Biochemist: The target is a bacterial cupin: MGEIFEKEDRVDGWVLYILKDRDMRARVRHLNPAAEMGLHSTEGWEEFIHIIGGSGEVFTKPPLSRGQWKSVERGWTFYLHKNTEHCLKASEDGMTYLAVVVRDGFRWRDEKRTTLGDILKDLKSYIKERI

The starting design is a 77-residue minibinder: MSLEELFEILERAKGNPEAAKEFMKKSTKKFEDVVKNGSYDKEDLIIDAFALFVVARMYSPEGPVLFISSSSLYLIS

Predicted starting complex, target first:
């Protein structure tokens, strides 16, 4: 038996909430044609964005760097480190994307020494604690 | 997907950009289907979302932004 997602209608599209947890949040968001999400910062979070429909542009600006725009379409994925300003702008076709944010880069913060076994161990621990 | 299956997928993706691309394409399709169907197995989706995040981190451990298209992998730092 599957769960029904909570869907929130908005002026600029809609949001489908998949997961809302202390250390990880996941949602699917749709931007109506030509709609734009406002400029935001990841702050203390890391964010994974995956375009699942439509197309548009993404603006990213890490600290102490110039910002840049990149055209994106279905299948494009980008990963934002903490303190990254970003904005998504839908084309005339609209844009639908998955957004996953993870607080504090948990479990694999020592990445240069992290093995796949360590990553799997962290995931197993996460699942047991929260699901 | 089981955690053991996930381990095998992550093992293949590490150091193998084509395997990473293949996984991301399959995951894209999975999330598209979830949106269409309006229902899901919660644990299954959380494992997949976590896996996507881990694979993205494999190819951008220190970079500010990673872009991956359906036809290729682009690394931007």
């Amino acid at each position: 038996m599957g769960e029904i997602f909570e869907k929130e209608d908005r002026v600029d599209g809609w949001v489908l909430y998949i997961l809302k947890d202390r250390d990880m949040r996941a949602r699917v968001r749709h931007l109506n044609p030509a709609a734009e999400m406002g400029l935001h910062s990841t702050e203390g979070w890391e964010e994974f964005i995956h375009i699942i429909g439509g197309s548009g542009e993404v603006f990213t600006k890490p600290p102490l760097s110039r910002g840049q725009w990149k055209s994106v379409e279905r299948g494009w994925t980008f990963y934002l480190h903490k303190n990254t300003e970003h904005c998504l702008k839908a084309s005339e076709d609209g844009m639908t994307y998955l957004a996953v944010v993870v607080r504090d880069g948990f479990r694999w913060r020592d990445e240069k020494r992290t093995t796949l076994g360590d990553i799997l161990k962290d995931l197993k621990s996460y699942i047991k604690e929260r699901i | 997907m089981s955690l053991e299956e996930l381990f095998e997928i992550l093992e293949r993706a590490k150091g193998n950009p084509e395997a990473a691309k293949e996984f991301m394409k399959k995951s894209t399709k999975k999330f598209e289907d979830v949106v269409k169907n309006g229902s899901y197995d919660k644990e299954d989706l959380i494992i997949d979302a976590f896996a996507l995040f881990v694979v993205a981190r494999m190819y951008s451990p220190e970079g500010p932004v990673l872009f991956i298209s359906s036809s290729s992998l682009y690394l931007i730092s």

How does it sit?

Structural biologist: All structures and binding effects here are computed, not measured. The binder's first helix rests against target L116, L120 and L123. Its second and third helices cover a largely hydrophobic sheet, with binder R57 forming a salt bridge to target E46. Binder L66 and I68 pair their backbone with target Y79 and T77.

Biochemist: Is E32V/V35I/F53K likely to gain or lose affinity?

Structural biologist: Likely to gain, so it becomes the best design so far. In helix 3, K53 gives up phenylalanine's contacts with target F48 and Y79 but forms salt bridges to E46 and D104, plausibly suiting that acidic patch. In helix 2, I35 reaches target L16 and I18 as well as V28, while V32 loses a salt bridge to target R74. No single edit can take the credit.

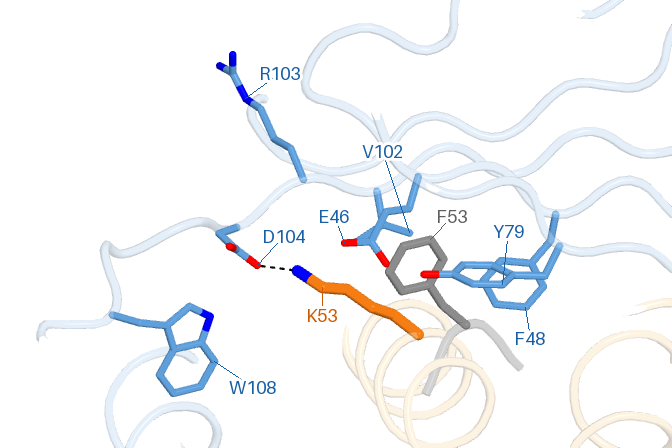
F53K near target E46, V102 and D104, with the old side chain gray, the new one orange and target residues blue. The close-ups each come from a single predicted structure, whose polar contacts are dashed; some don't hold up in repeat predictions, and the text doesn't count them.

Biochemist: Does V34L/Y74F improve binding?

Structural biologist: No, predicted binding is far worse, with no reliable placement of the binder. Its V34 lay against target F5 and I18, where leucine may not fit. Its Y74, on the second strand, only grazed the target and now lacks a hydroxyl. Either edit could be responsible.

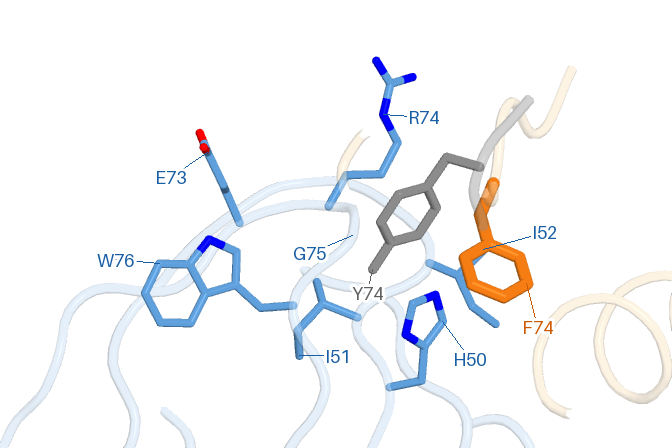
Y74F near target H50, I52 and R74.

Biochemist: True or false: F7K/D41S outperforms the best design so far.

Structural biologist: True, as predicted, and both edits are kept. In helix 1, lysine touches target L120 as phenylalanine did, presumably through its carbon chain. Loop position 41 makes no lasting contact either way, so the edited residues' contacts don't explain the gain.

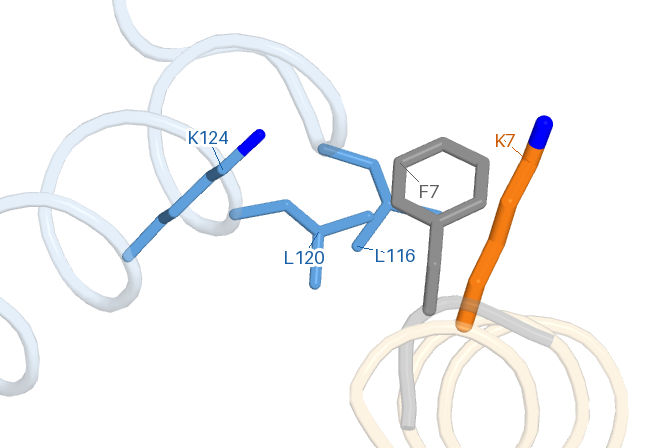
F7K beside target L116, L120 and K124.

Biochemist: Does I35A/A49L/I68V hurt binding?

Structural biologist: Yes, severely in the prediction, which finds no convincing complex. Alanine probably leaves a gap where binder I35 met target L16, I18 and V28. Leucine may crowd target M24, which binder A49 touched. Binder I68 only brushed target G75 and W76.

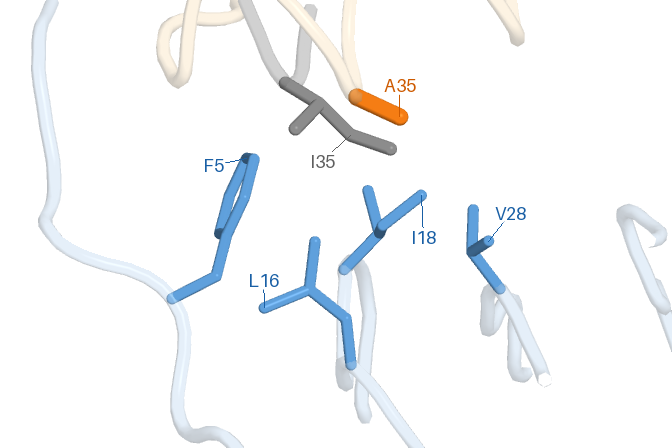
I35A facing target L16, I18 and V28.

Biochemist: Should L45Y/R57M gain or lose affinity?

Structural biologist: It is expected to lose a great deal, and its position is uncertain. Binder R57 formed salt bridges to target E46, D104 and E111, which neutral methionine cannot replace. That is a plausible cause, though tyrosine also adds bulk at 45, near target I18 and L19.

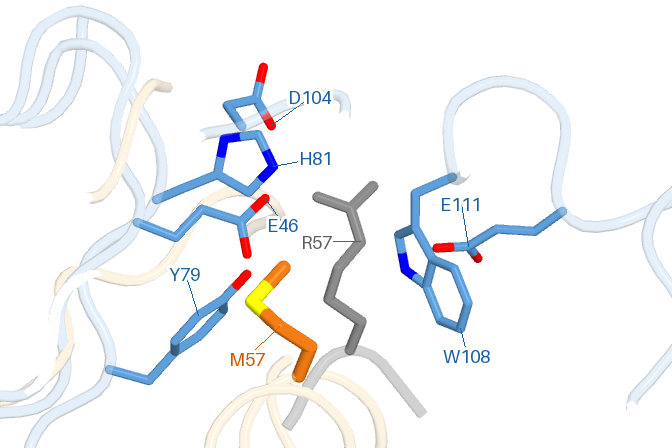
R57M, laid onto the earlier design's pose, near target E46, D104 and E111.

Biochemist: Does F31Y make it bind better?

Structural biologist: No, modelled binding is worse. This helix 2 ring still touches target A26, L98 and V100, but burying a hydroxyl among nonpolar side chains probably carries a cost. Binder Y40 also loses its hydrogen bond to the backbone of target I18.

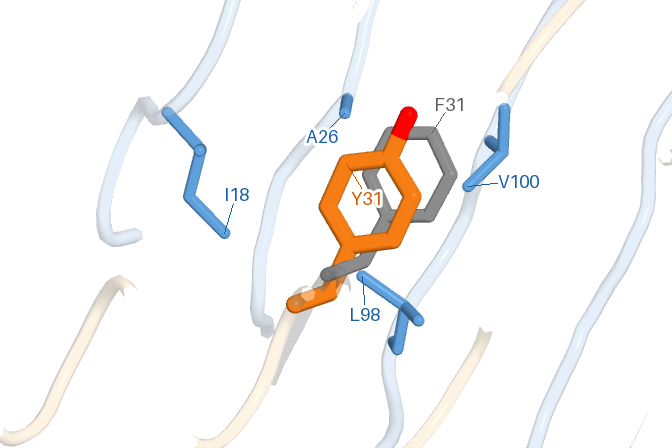
F31Y among target A26, L98 and V100.

Biochemist: True or false: F67I beats the best design so far.

Structural biologist: False, they are predicted to tie, so F67 stays. On the binder's first strand, phenylalanine only skimmed target W76 and T77. Isoleucine settles against K70, W76 and F78, yet the added contact brings no clear benefit.

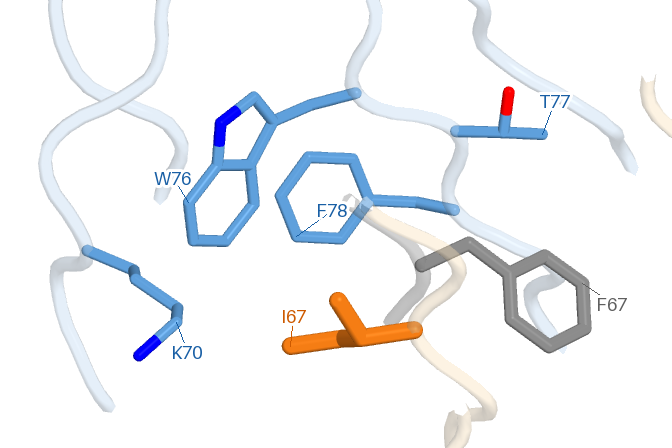
F67I beside target K70, W76 and F78.

Biochemist: Is P64K harmful?

Structural biologist: No, it is predicted to help, and it carries forward. Proline rested on target P62, which lysine hardly reaches. However, binder P61 gains a backbone hydrogen bond to target H81, binder E62 meets that histidine, and binder V65 takes up target P62. Removing proline's constraint may let the loop settle better.

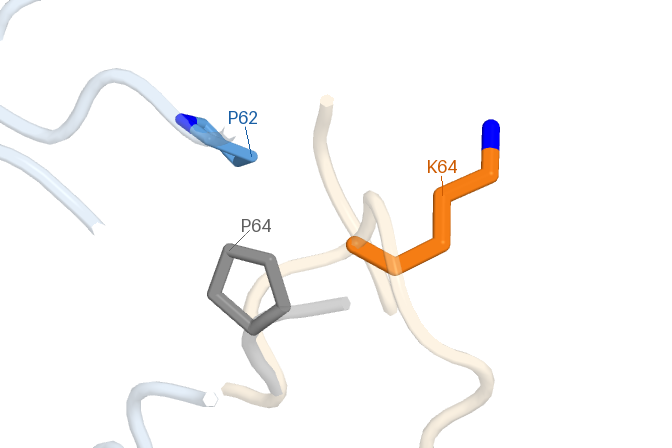
P64K near target P62, with the old binder laid onto the new pose.

Biochemist: Which way is affinity likely to move with I35L/L52Y/R57D?

Structural biologist: Sharply down in the prediction, with no dependable binding arrangement. Aspartate at 57 would face target E46, D104 and E111, probably turning attraction into repulsion. Tyrosine also enlarges binder L52 against target F48 and V100, and leucine reshapes the fit at 35, so the blame can't be assigned.

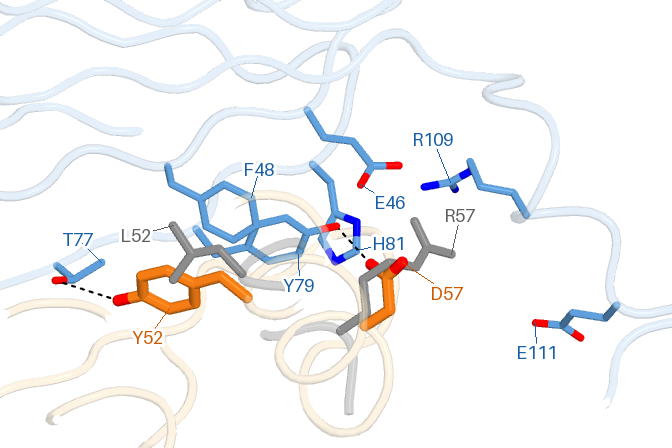
R57D and L52Y near target E46, F48 and E111.

Biochemist: Does L66I/Y74H bind better?

Structural biologist: No, computed binding is far worse. Binder I66 keeps the backbone pairing with target Y79 but loses leucine's packing against it. Binder Y74 had been hydrogen bonding to target K70 and touching W76, while histidine holds neither. Both losses may loosen the strands' grip.

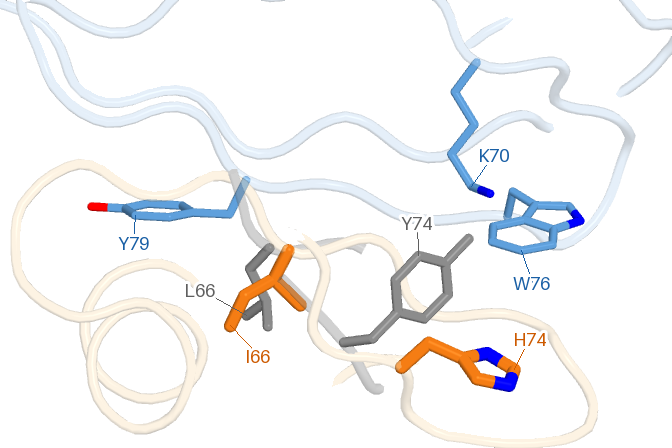
L66I and Y74H near target K70, W76 and Y79.

Biochemist: True or false: Y40E comes out ahead.

Structural biologist: False, it is predicted to fall behind. This loop tyrosine lay against target E3 and F5 and hydrogen bonded to the I18 backbone. Glutamate merely brushes target M1, suggesting the site needs the ring, its hydroxyl or both.

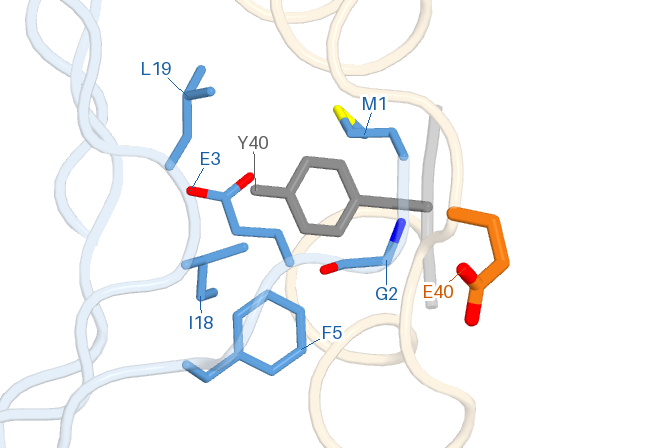
Y40E near target M1, E3, F5 and I18.

Biochemist: Does Y40Q/K53W weaken binding?

Structural biologist: Yes, in the model. Glutamine at 40 finds no stable contact, so neutral charge doesn't restore tyrosine's hold. Binder W53 hydrogen bonds to target E46 and Y79 and touches V102 and W108, but gives up lysine's salt bridge to E46. Its own effect can't be separated from losing Y40.

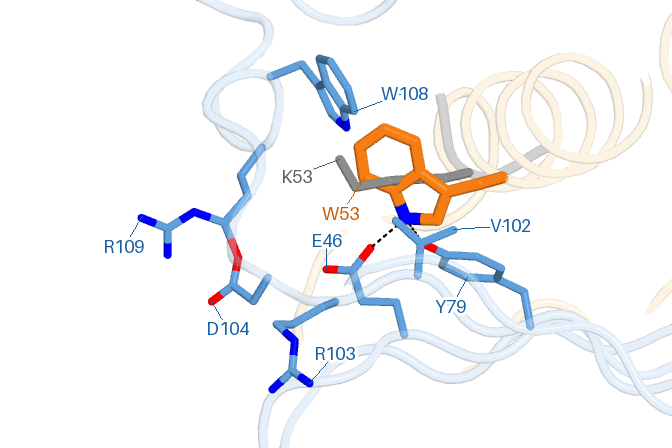
K53W among target E46, Y79, V102 and W108.

Biochemist: Is F67V likely to gain or lose affinity?

Structural biologist: Likely to gain, and it is kept. Phenylalanine was by now touching target V58, K70 and F78, whereas valine sits on W76 and F78. Binder V65 also reaches target F78, and binder I76 reaches K70. A smaller residue may let the strands seat differently, although the contacts don't show why isoleucine earlier only tied.

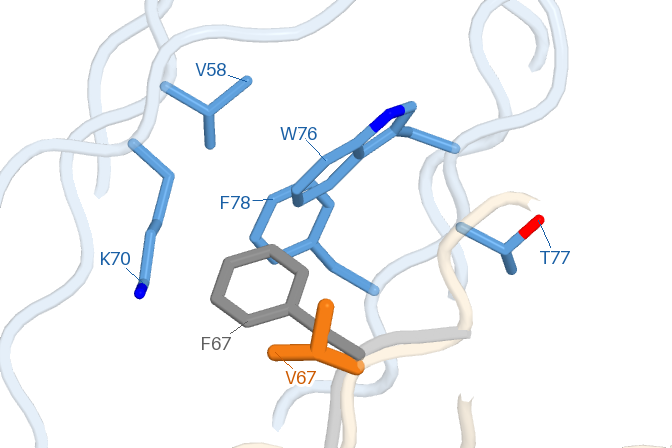
F67V beside target K70, W76 and F78.

Biochemist: Does I68M/S72G strengthen binding?

Structural biologist: No, predicted binding stays about level, and neither is adopted. Binder M68 keeps the backbone pairing with target T77 and adds side-chain contact, while loop position 72 stays clear of the target. The backbone may be what matters most at 68.

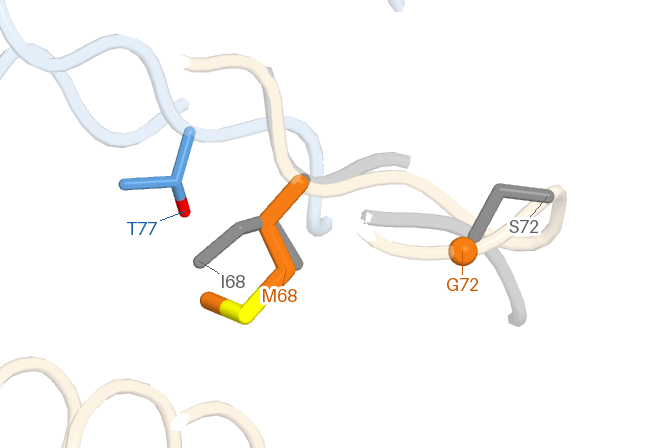
I68M beside target T77.

Biochemist: True or false: M24K/V32S/S39D outperforms the best design so far.

Structural biologist: False, it is predicted to do far worse and has no trustworthy docking. Binder M24 touched target F48, V32 touched target I52 and L98, and S39 touched target G2. Putting charged or polar groups at all three may disrupt that packing, but the culprit is unclear.

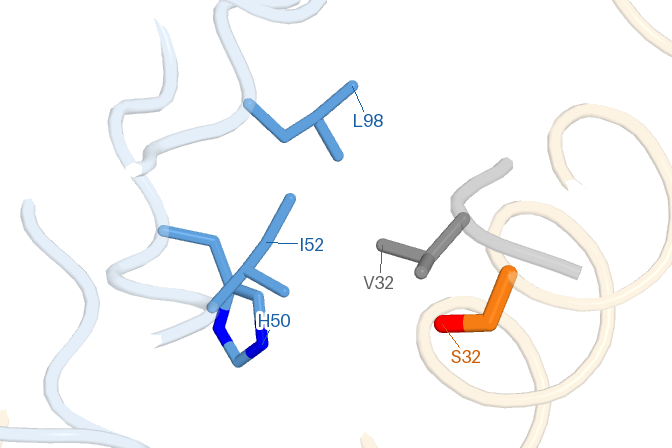
V32S, laid onto the earlier design's pose, near target H50, I52 and L98.

Biochemist: Does V32E hurt?

Structural biologist: No, computed binding is essentially unchanged, so valine stays. Glutamate still touches target I52 and trades L98 for a salt bridge to R74. The two options seem to balance, hinting that the first design's gain came from position 35, 53 or both.

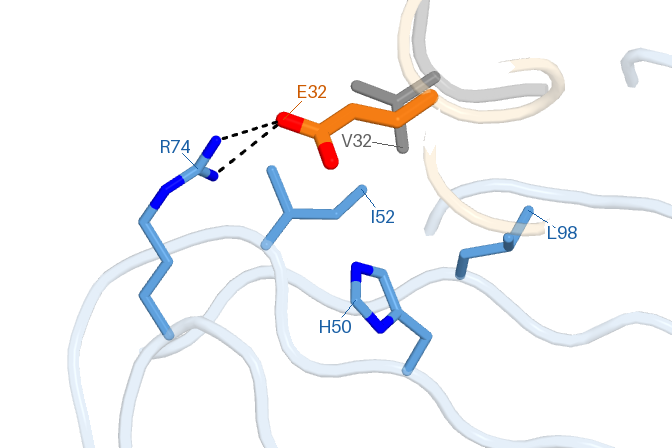
V32E near target I52, R74 and L98.

Biochemist: Which design is best overall?

Structural biologist: The one carrying F7K/E32V/V35I/D41S/F53K/P64K/F67V. It is predicted to bind far better than the start, with a confidently modelled interface.

Its sequence is: MSLEELKEILERAKGNPEAAKEFMKKSTKKFVDVIKNGSYSKEDLIIDAFALKVVARMYSPEGKVLVISSSSLYLIS

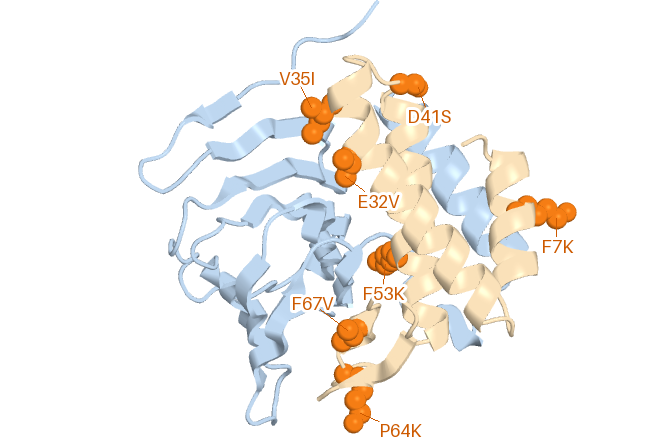
The whole final complex, with the target pale blue, the binder pale orange and side chains that differ from the start as orange spheres.

Biochemist: What does this target want from a binder?

Structural biologist: The predictions favor a hydrophobic center, with binder F31 and I35 on the target's sheet and F50 against target M24, F106 and W108. They favor positive side chains at 53 and 57 facing the acidic patch around target E46, and tyrosine at 40. Along the paired strand, they favor intact backbone bonds at 66 and 68, valine at 67, and lysine over proline just before it at 64. Position 32 accepts valine or glutamate.

They argue against a hydroxyl on the ring at 31 and against glutamate at 40. Removing the positive charge at 57, changing I35 or replacing Y74 also looks risky, though those edits only ever came alongside others.